# Fitting a minibinder to a RinA family phage regulator

How does a small protein grip a helical surface where aromatic rings, very short side chains and charged groups lie side by side? It has to cover nonpolar patches of uneven height while leaving polar groups with water or a partner. That is the problem posed by our target, a RinA family phage transcriptional regulator from Exiguobacterium.

Here is the target: MEQMKWTETRVKDDKRLRKRVDELLQRYYRLPLLIQQAEETINGGPEYLPPSSLVVNYTPSEVQNNPHPMKEQQHHDYAVKQAKKELVVLKNEFGKLHAIRFYLSQDELTVWDEKYNRRFVRDTHVIDRLGWGNERYYKALDGLRGQIADVFRLW

And here is the starting minibinder, 94 residues long: MSEEEKQELLREEIREYVKLVFGGEGISEEEMAKRIKEASKEFSEEARKEVKKILENPGLSLAEKLTEIIMVLIRIEPKKLTEFLQKIMEEAAQ

Folding the sequences together gives this model.
């Protein structure tokens, strides 16, 4: 308990640490989509083209001797290999973040869901929507941020 | 809501988590049991006893065993949950 309160204070006082914490809280909601995209790449046929971030360029000499069908298969095989590696990383990241939710307070979970499931949500907007007093809201926000910083050892 | 109903809702949530995070892995039950035993060495005596009982239950699938172990940790030593999960995931990243 004393260690947790110290971590909460640290996150309040350090903008760089707070930004890293907030990015993780937001990233939690993107991970299921990234996992789904990786799974679609793995399970798609040779004609499936993954998001451009997974495609690598080949030199023209690699293309000339095996036109369309073999080059498409080679690109697909590489994209599947990369997607499988990425999927492991994404699932581990999601698993670590989601596990924290099993022992957070209900107020902390509510703040995570209401503040971080959308971009650029202002604290005053969340407070108004919840009908909470400021003290209740910021206590939950500080506790939530402290837990993330502690679990990921960002301090 | 009764405490029993809360526990069943939590169990269902954890079941879905286990399916998402550990589903589709190629890890044998034998290998996962080895990882769980190693990761649980630092647990309290109470938690270790419960984990051993779960691992030795032949009526539980691997997914059911993981679900029940997470339930045990949430009840007895919740702060060790993330470290435990990291340890049993760790070899997948290597």

All structures and outcomes here are computed predictions, untested by experiment. In each round we mutate the binder and compare it with the parent, the best design so far.

## 1. Ile14Met/Ile70Phe

We begin with Ile14Met/Ile70Phe, and predicted affinity decreases. Both isoleucines, on helices 1 and 4, rest against target Phe102. Methionine keeps that contact, but the new phenylalanine finds no lasting partner, perhaps because its rigid ring fits poorly. The starting design remains the parent.

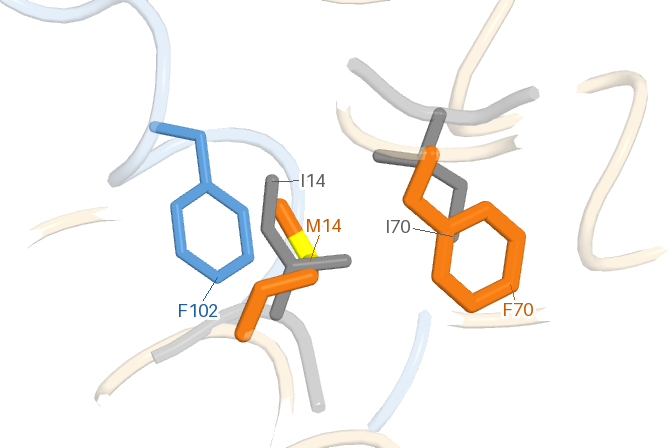
Ile14Met/Ile70Phe beside target Phe102, with old side chains in gray, new ones in orange and target residues in blue. Throughout, dashed lines are the polar contacts of just the one model drawn; the text follows the consensus of the predictions, so the two can differ.

## 2. Pro78Leu/Thr82Trp

Pro78Leu/Thr82Trp, in helix 5, is predicted to impair binding severely. The leucine gains a backbone hydrogen bond to target Tyr103, and the tryptophan trades target Val151 for Gly95 and Ala99. Meanwhile, binder Tyr17 loses its hydrogen bond to target Gly95, suggesting that the bulky indole disturbs its neighbors.

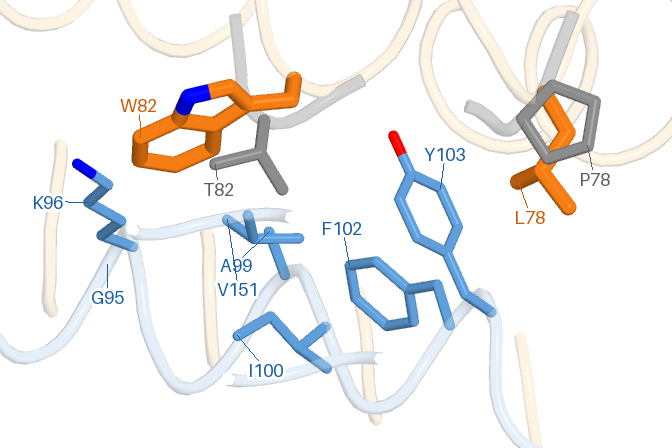
Pro78Leu/Thr82Trp among target Gly95, Lys96, Ala99, Tyr103 and Val151.

## 3. Ile14Val/Leu62Gln

With Ile14Val/Leu62Gln, the modelled interaction gets stronger. Valine, one carbon smaller, still touches target Phe102, while position 62 on helix 4 has no persistent target contact before or after. The contacts do not explain the gain. Both mutations are carried forward.

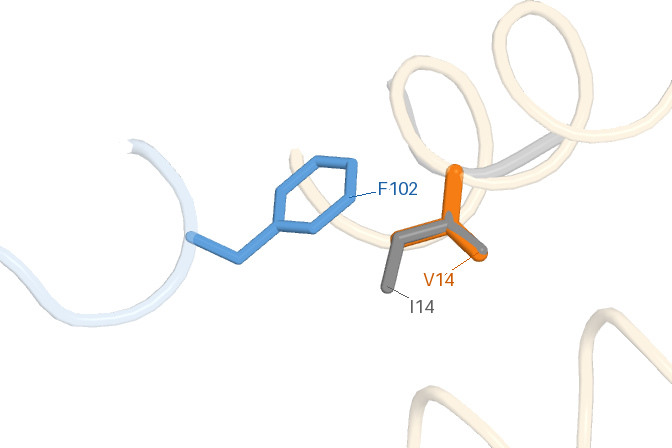
Ile14Val next to target Phe102.

## 4. Glu13Val/Leu85Phe

Glu13Val/Leu85Phe underperforms badly in silico. In the parent, Glu13 leans on target Phe102, and binder Leu85 grazes target Ala99. The variant cannot be placed reliably, so we cannot tell whether the lost charge or the added bulk matters.

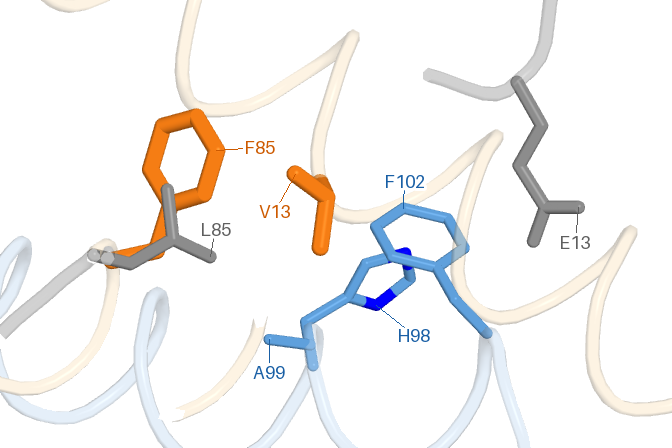
Glu13Val/Leu85Phe laid onto the parent's pose, near target His98, Ala99 and Phe102.

## 5. Gln86Glu/Met89Phe

Next, Gln86Glu/Met89Phe is predicted to be deleterious. Position 86 still meets target Lys96. Binder Met89, in the loop after helix 5, spans target Asn92, Gly95 and Lys96, whereas phenylalanine reaches only Asn92. A flexible chain may follow this surface better than a ring.

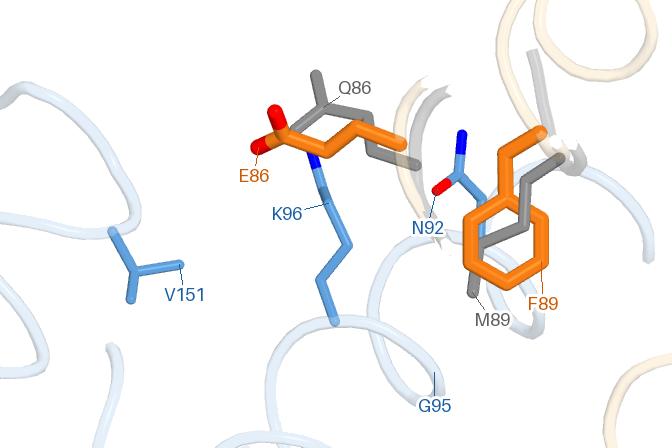
Gln86Glu/Met89Phe with target Asn92, Gly95, Lys96 and Val151.

## 6. Val51Ala/Ile74Val

For Val51Ala/Ile74Val, predicted affinity increases. Position 51, on helix 3, makes no sustained contact with the target. Valine at 74 stays against target Phe102, and binder Leu10 joins it there. Trimming may let the helices settle around that ring, though neither mutation is tested alone. Both enter the parent.

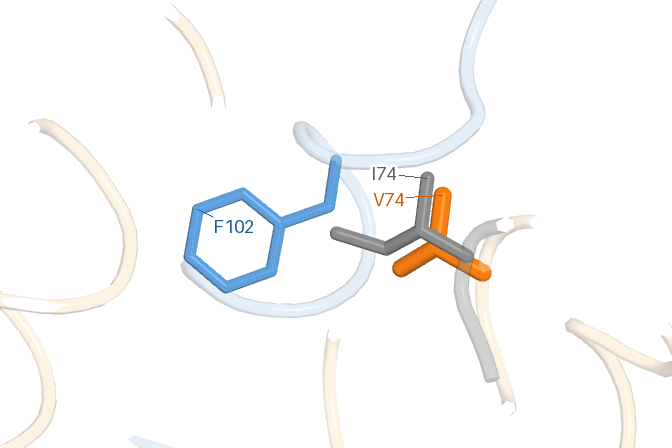
Ile74Val beside target Phe102.

## 7. Met89Arg/Ala92Met

Met89Arg/Ala92Met makes the modelled interaction much weaker. Arginine touches target Lys91 and hydrogen-bonds to Asn92, but leaves Gly95 and Lys96; its positive charge may be unwelcome among these lysines. Binder position 92 also loses its faint touch on target Val88 and Val89.

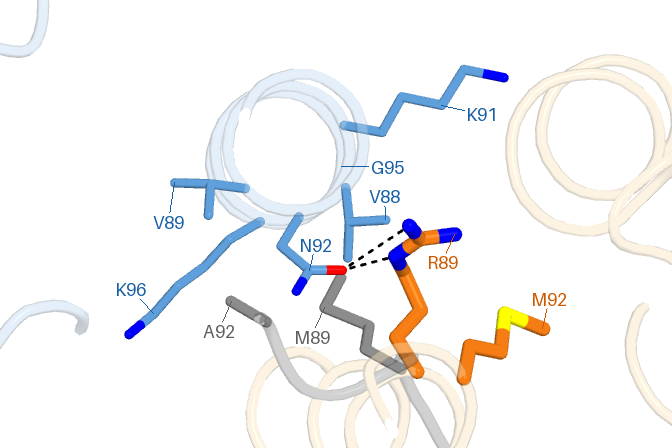
Met89Arg/Ala92Met near target Val88, Val89, Lys91, Asn92, Gly95 and Lys96.

## 8. Glu13Lys/Met89Leu

With Glu13Lys/Met89Leu, predicted affinity decreases sharply. Position 13 only brushes target Phe102 with either charge. Leucine is nonpolar like methionine, yet keeps target Asn92 while losing Gly95 and Lys96. Its shorter, branched shape may be responsible, although the charge reversal could contribute.

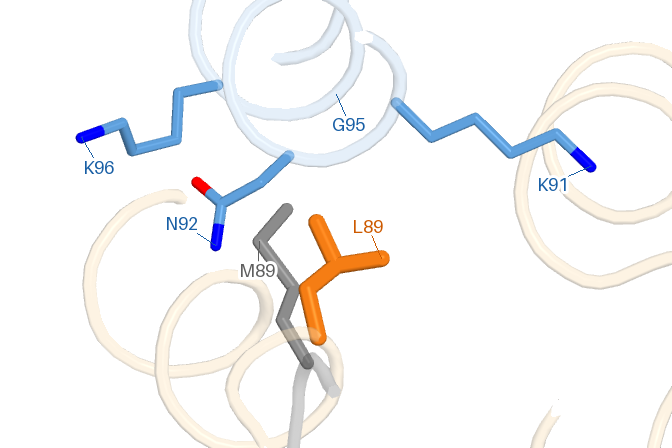
Met89Leu with target Lys91, Asn92, Gly95 and Lys96.

## 9. Tyr17His/Leu20Ile

On helix 1, Tyr17His/Leu20Ile is predicted to be strongly deleterious. The tyrosine lies across target Gly95, His98 and Phe102 and hydrogen-bonds to the Gly95 backbone. Histidine, being shorter, bonds to target His98 instead. Isoleucine retains target Phe94, but position 20 loses its backbone hydrogen bond to target Lys91. The new bond apparently cannot compensate.

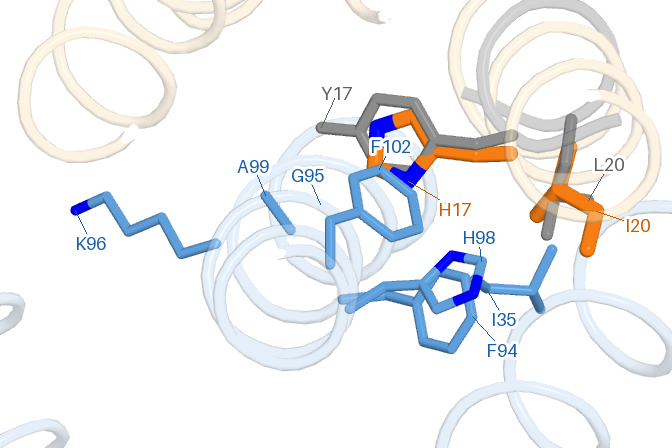
Tyr17His/Leu20Ile facing target Phe94, Gly95, His98, Ala99 and Phe102.

## 10. Val14Ala/Tyr17Phe

Val14Ala/Tyr17Phe underperforms by a wide margin in silico. Alanine still reaches target Phe102. Phenylalanine, lacking tyrosine's hydroxyl, cannot bond to target Gly95 and also loses Phe102. That hydroxyl may position the ring, though the smaller residue at 14 could share the blame.

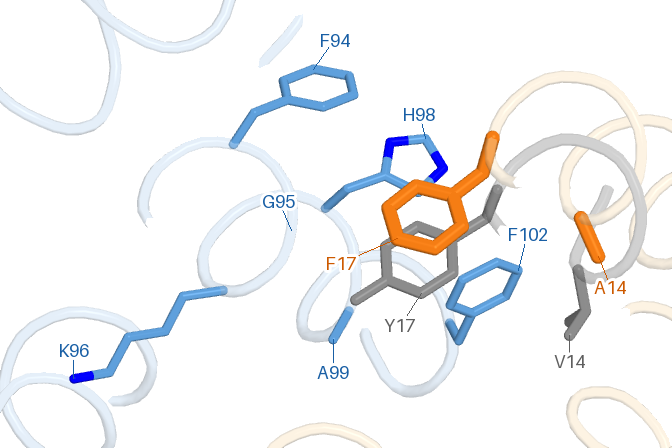
Val14Ala/Tyr17Phe alongside target Phe94, Gly95, His98 and Phe102.

## 11. Leu10Met/Tyr17Arg

Leu10Met/Tyr17Arg is predicted to impair binding greatly. Both original residues help cover target Phe102, and no trustworthy arrangement emerges for the variant. A flexible cation plausibly substitutes poorly for tyrosine's ring, but we have no new contacts to confirm that.

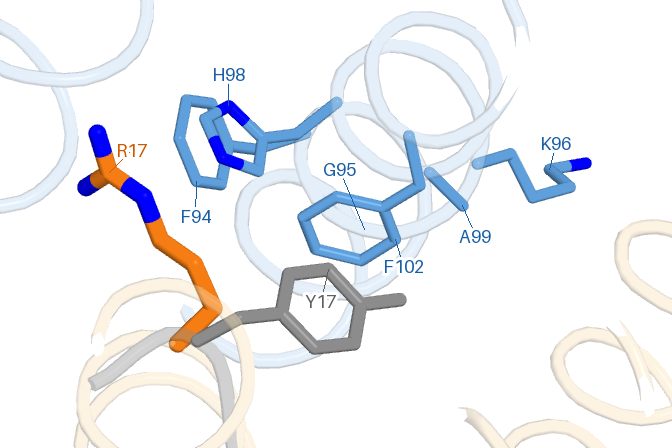
Tyr17Arg superimposed on the parent's pose, near target Gly95, His98 and Phe102.

## 12. Leu20Gly/Ala92Gly

The modelled interaction for Leu20Gly/Ala92Gly gets weaker. Without a side chain, position 20 leaves target Phe94 and merely skims Lys91, losing the hydrogen bond. Binder position 92 slips away from target Val88 and Val89. Glycine offers less nonpolar surface and may also loosen helix 1.

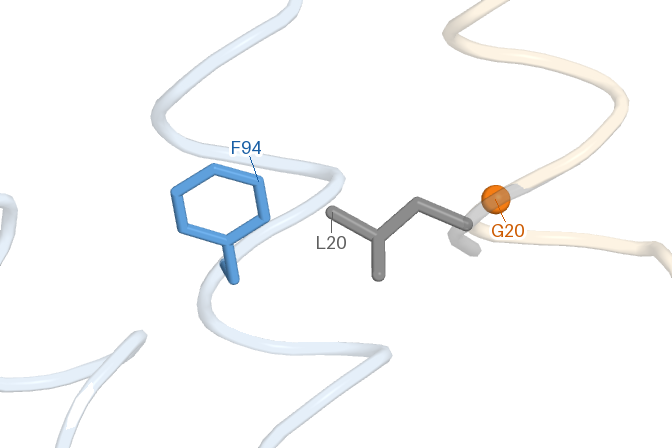
Leu20Gly opposite target Phe94.

## 13. Leu81Val/Met89Leu

Leu81Val/Met89Leu brings a large decrease in predicted affinity. Valine on helix 5 holds target Tyr103 but no longer reaches Ala99, and leucine at 89 again keeps only target Asn92. Both side chains seem too short, and a new salt bridge from binder Lys79 to target Asp150 does not rescue the design.

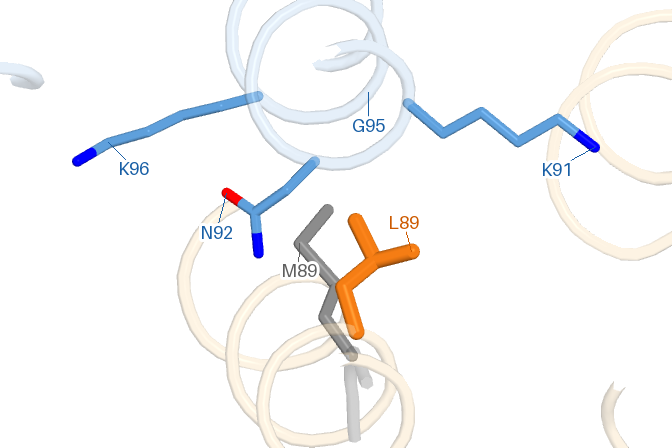
Met89Leu beside target Lys91, Asn92, Gly95 and Lys96.

## 14. Pro78Ile/Met89Thr

Pro78Ile/Met89Thr is predicted to be highly deleterious. The parent's proline sits against target Tyr103, and its methionine stretches over target Asn92, Gly95 and Lys96. The variant's placement is too uncertain to interpret, so lost rigidity and lost reach remain guesses.

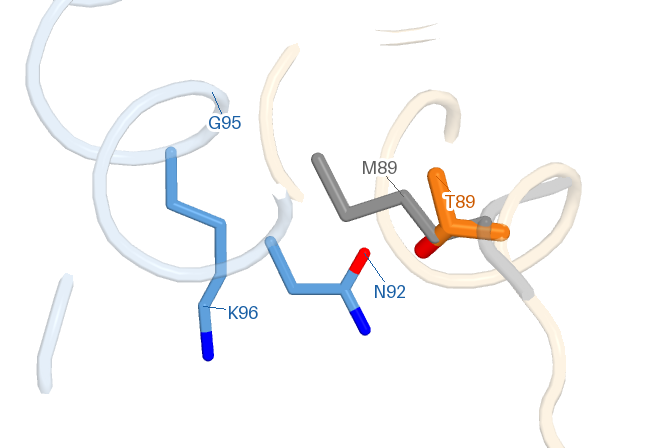
Met89Thr overlaid on the parent's pose, with target Asn92, Gly95 and Lys96.

## 15. Met89Lys/Glu90Tyr

With Met89Lys/Glu90Tyr, the modelled interaction becomes far weaker. Lysine is long and unbranched, yet it too loses target Gly95 and Lys96, so length alone seems insufficient. Tyrosine touches target Asn92, but gives up the glutamate's backbone hydrogen bond to it and the contact with target Val88.

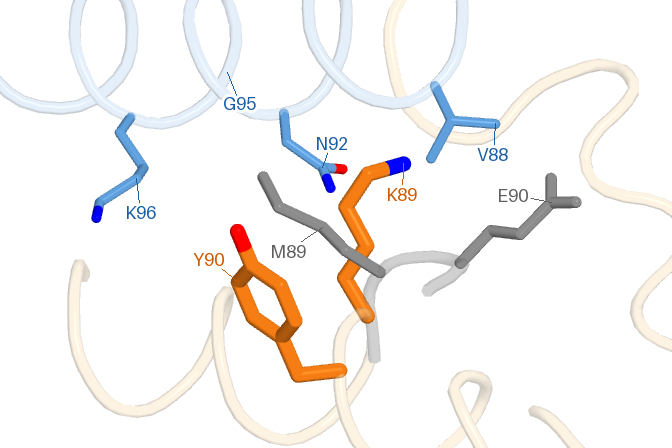
Met89Lys/Glu90Tyr near target Val88, Asn92, Gly95 and Lys96.

## 16. Val74Phe/Lys79His

Val74Phe/Lys79His markedly underperforms the parent in silico. Before mutation, the valine touches target Phe102 and the lysine hydrogen-bonds to target Gln147. Afterwards, there is no dependable binding geometry. Crowding around Phe102 is conceivable, but unconfirmed.

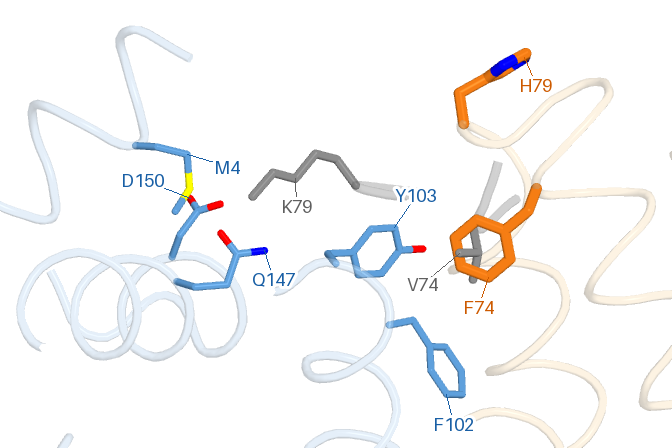
Val74Phe/Lys79His with target Met4, Phe102, Tyr103, Gln147 and Asp150.

## 17. Lys79Trp/Gln86Tyr

Lys79Trp/Gln86Tyr is predicted to impair binding. Tryptophan loses the hydrogen bond to target Gln147 and finds no replacement. Tyrosine stays against target Lys96, but binder Thr82 parts from that lysine. These polar partners may be better served by flexible polar side chains.

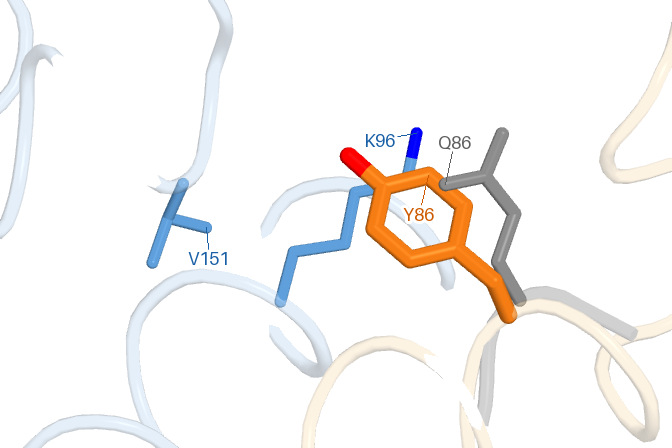
Gln86Tyr next to target Lys96 and Val151.

## 18. Leu20Phe/Ile36Met

Leu20Phe/Ile36Met is predicted to improve binding. Phenylalanine preserves the contact with target Phe94 and the backbone bond to Lys91, and extends to target Ile35. Binder Lys79 gains a salt bridge to target Asp150. Position 36, on helix 2, has no regular target contact, so broader nonpolar coverage at 20 is a plausible cause, though not an isolated one. Both mutations are kept.

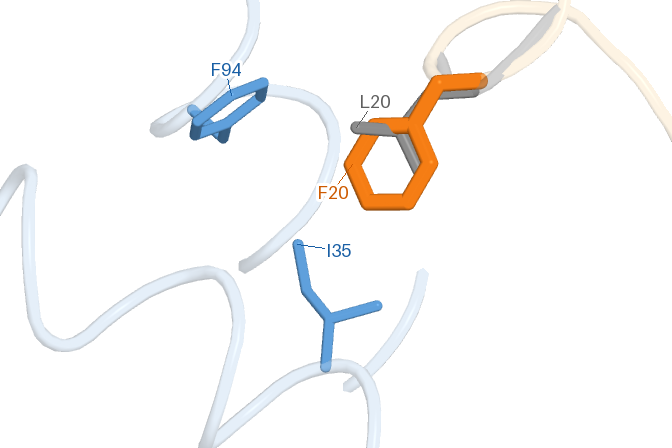
Leu20Phe with target Ile35 and Phe94.

## What this target wants

The best design carries Ile14Val/Leu20Phe/Ile36Met/Val51Ala/Leu62Gln/Ile74Val and far outperforms the starting binder in silico.

Its sequence is: MSEEEKQELLREEVREYVKFVFGGEGISEEEMAKRMKEASKEFSEEARKEAKKILENPGLSQAEKLTEIIMVLVRIEPKKLTEFLQKIMEEAAQ

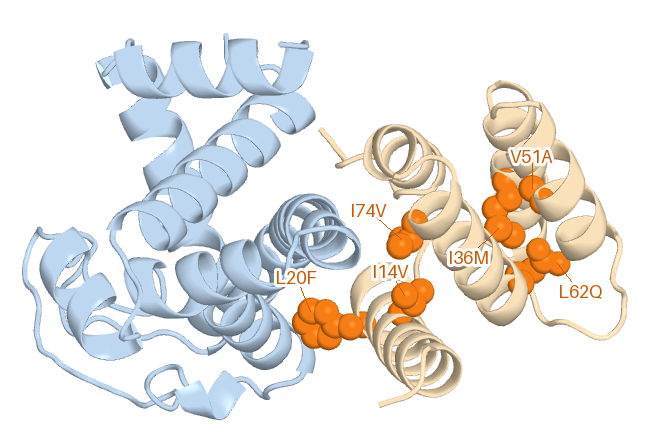
The final complex, with the target in pale blue, the binder in pale orange and side chains that differ from the start as orange spheres.

So what do the predictions favor? Mutations come in pairs throughout, so each preference is an inference. Target Phe102 appears to want an aliphatic collar, here binder Leu10, Val14, Ile70 and Val74. Binder Tyr17 supplies a ring to lie over target Gly95 and a hydroxyl to reach its backbone. Position 20 suits a large nonpolar side chain covering target Ile35 and Phe94.

Along helix 5, the predictions favor keeping Pro78 and Leu81 against target Tyr103, a compact Thr82 by target Lys96 and Val151, and Lys79 near target Asp150. In the following loop, they favor long, uncharged, flexible Met89, with Glu90 beside it against target Val88 and Asn92.

They argue against bulky rings at binder positions 70, 74, 79 and 82, glycine at 20, and replacing Tyr17 or Met89, even when the substitute offers a new hydrogen bond.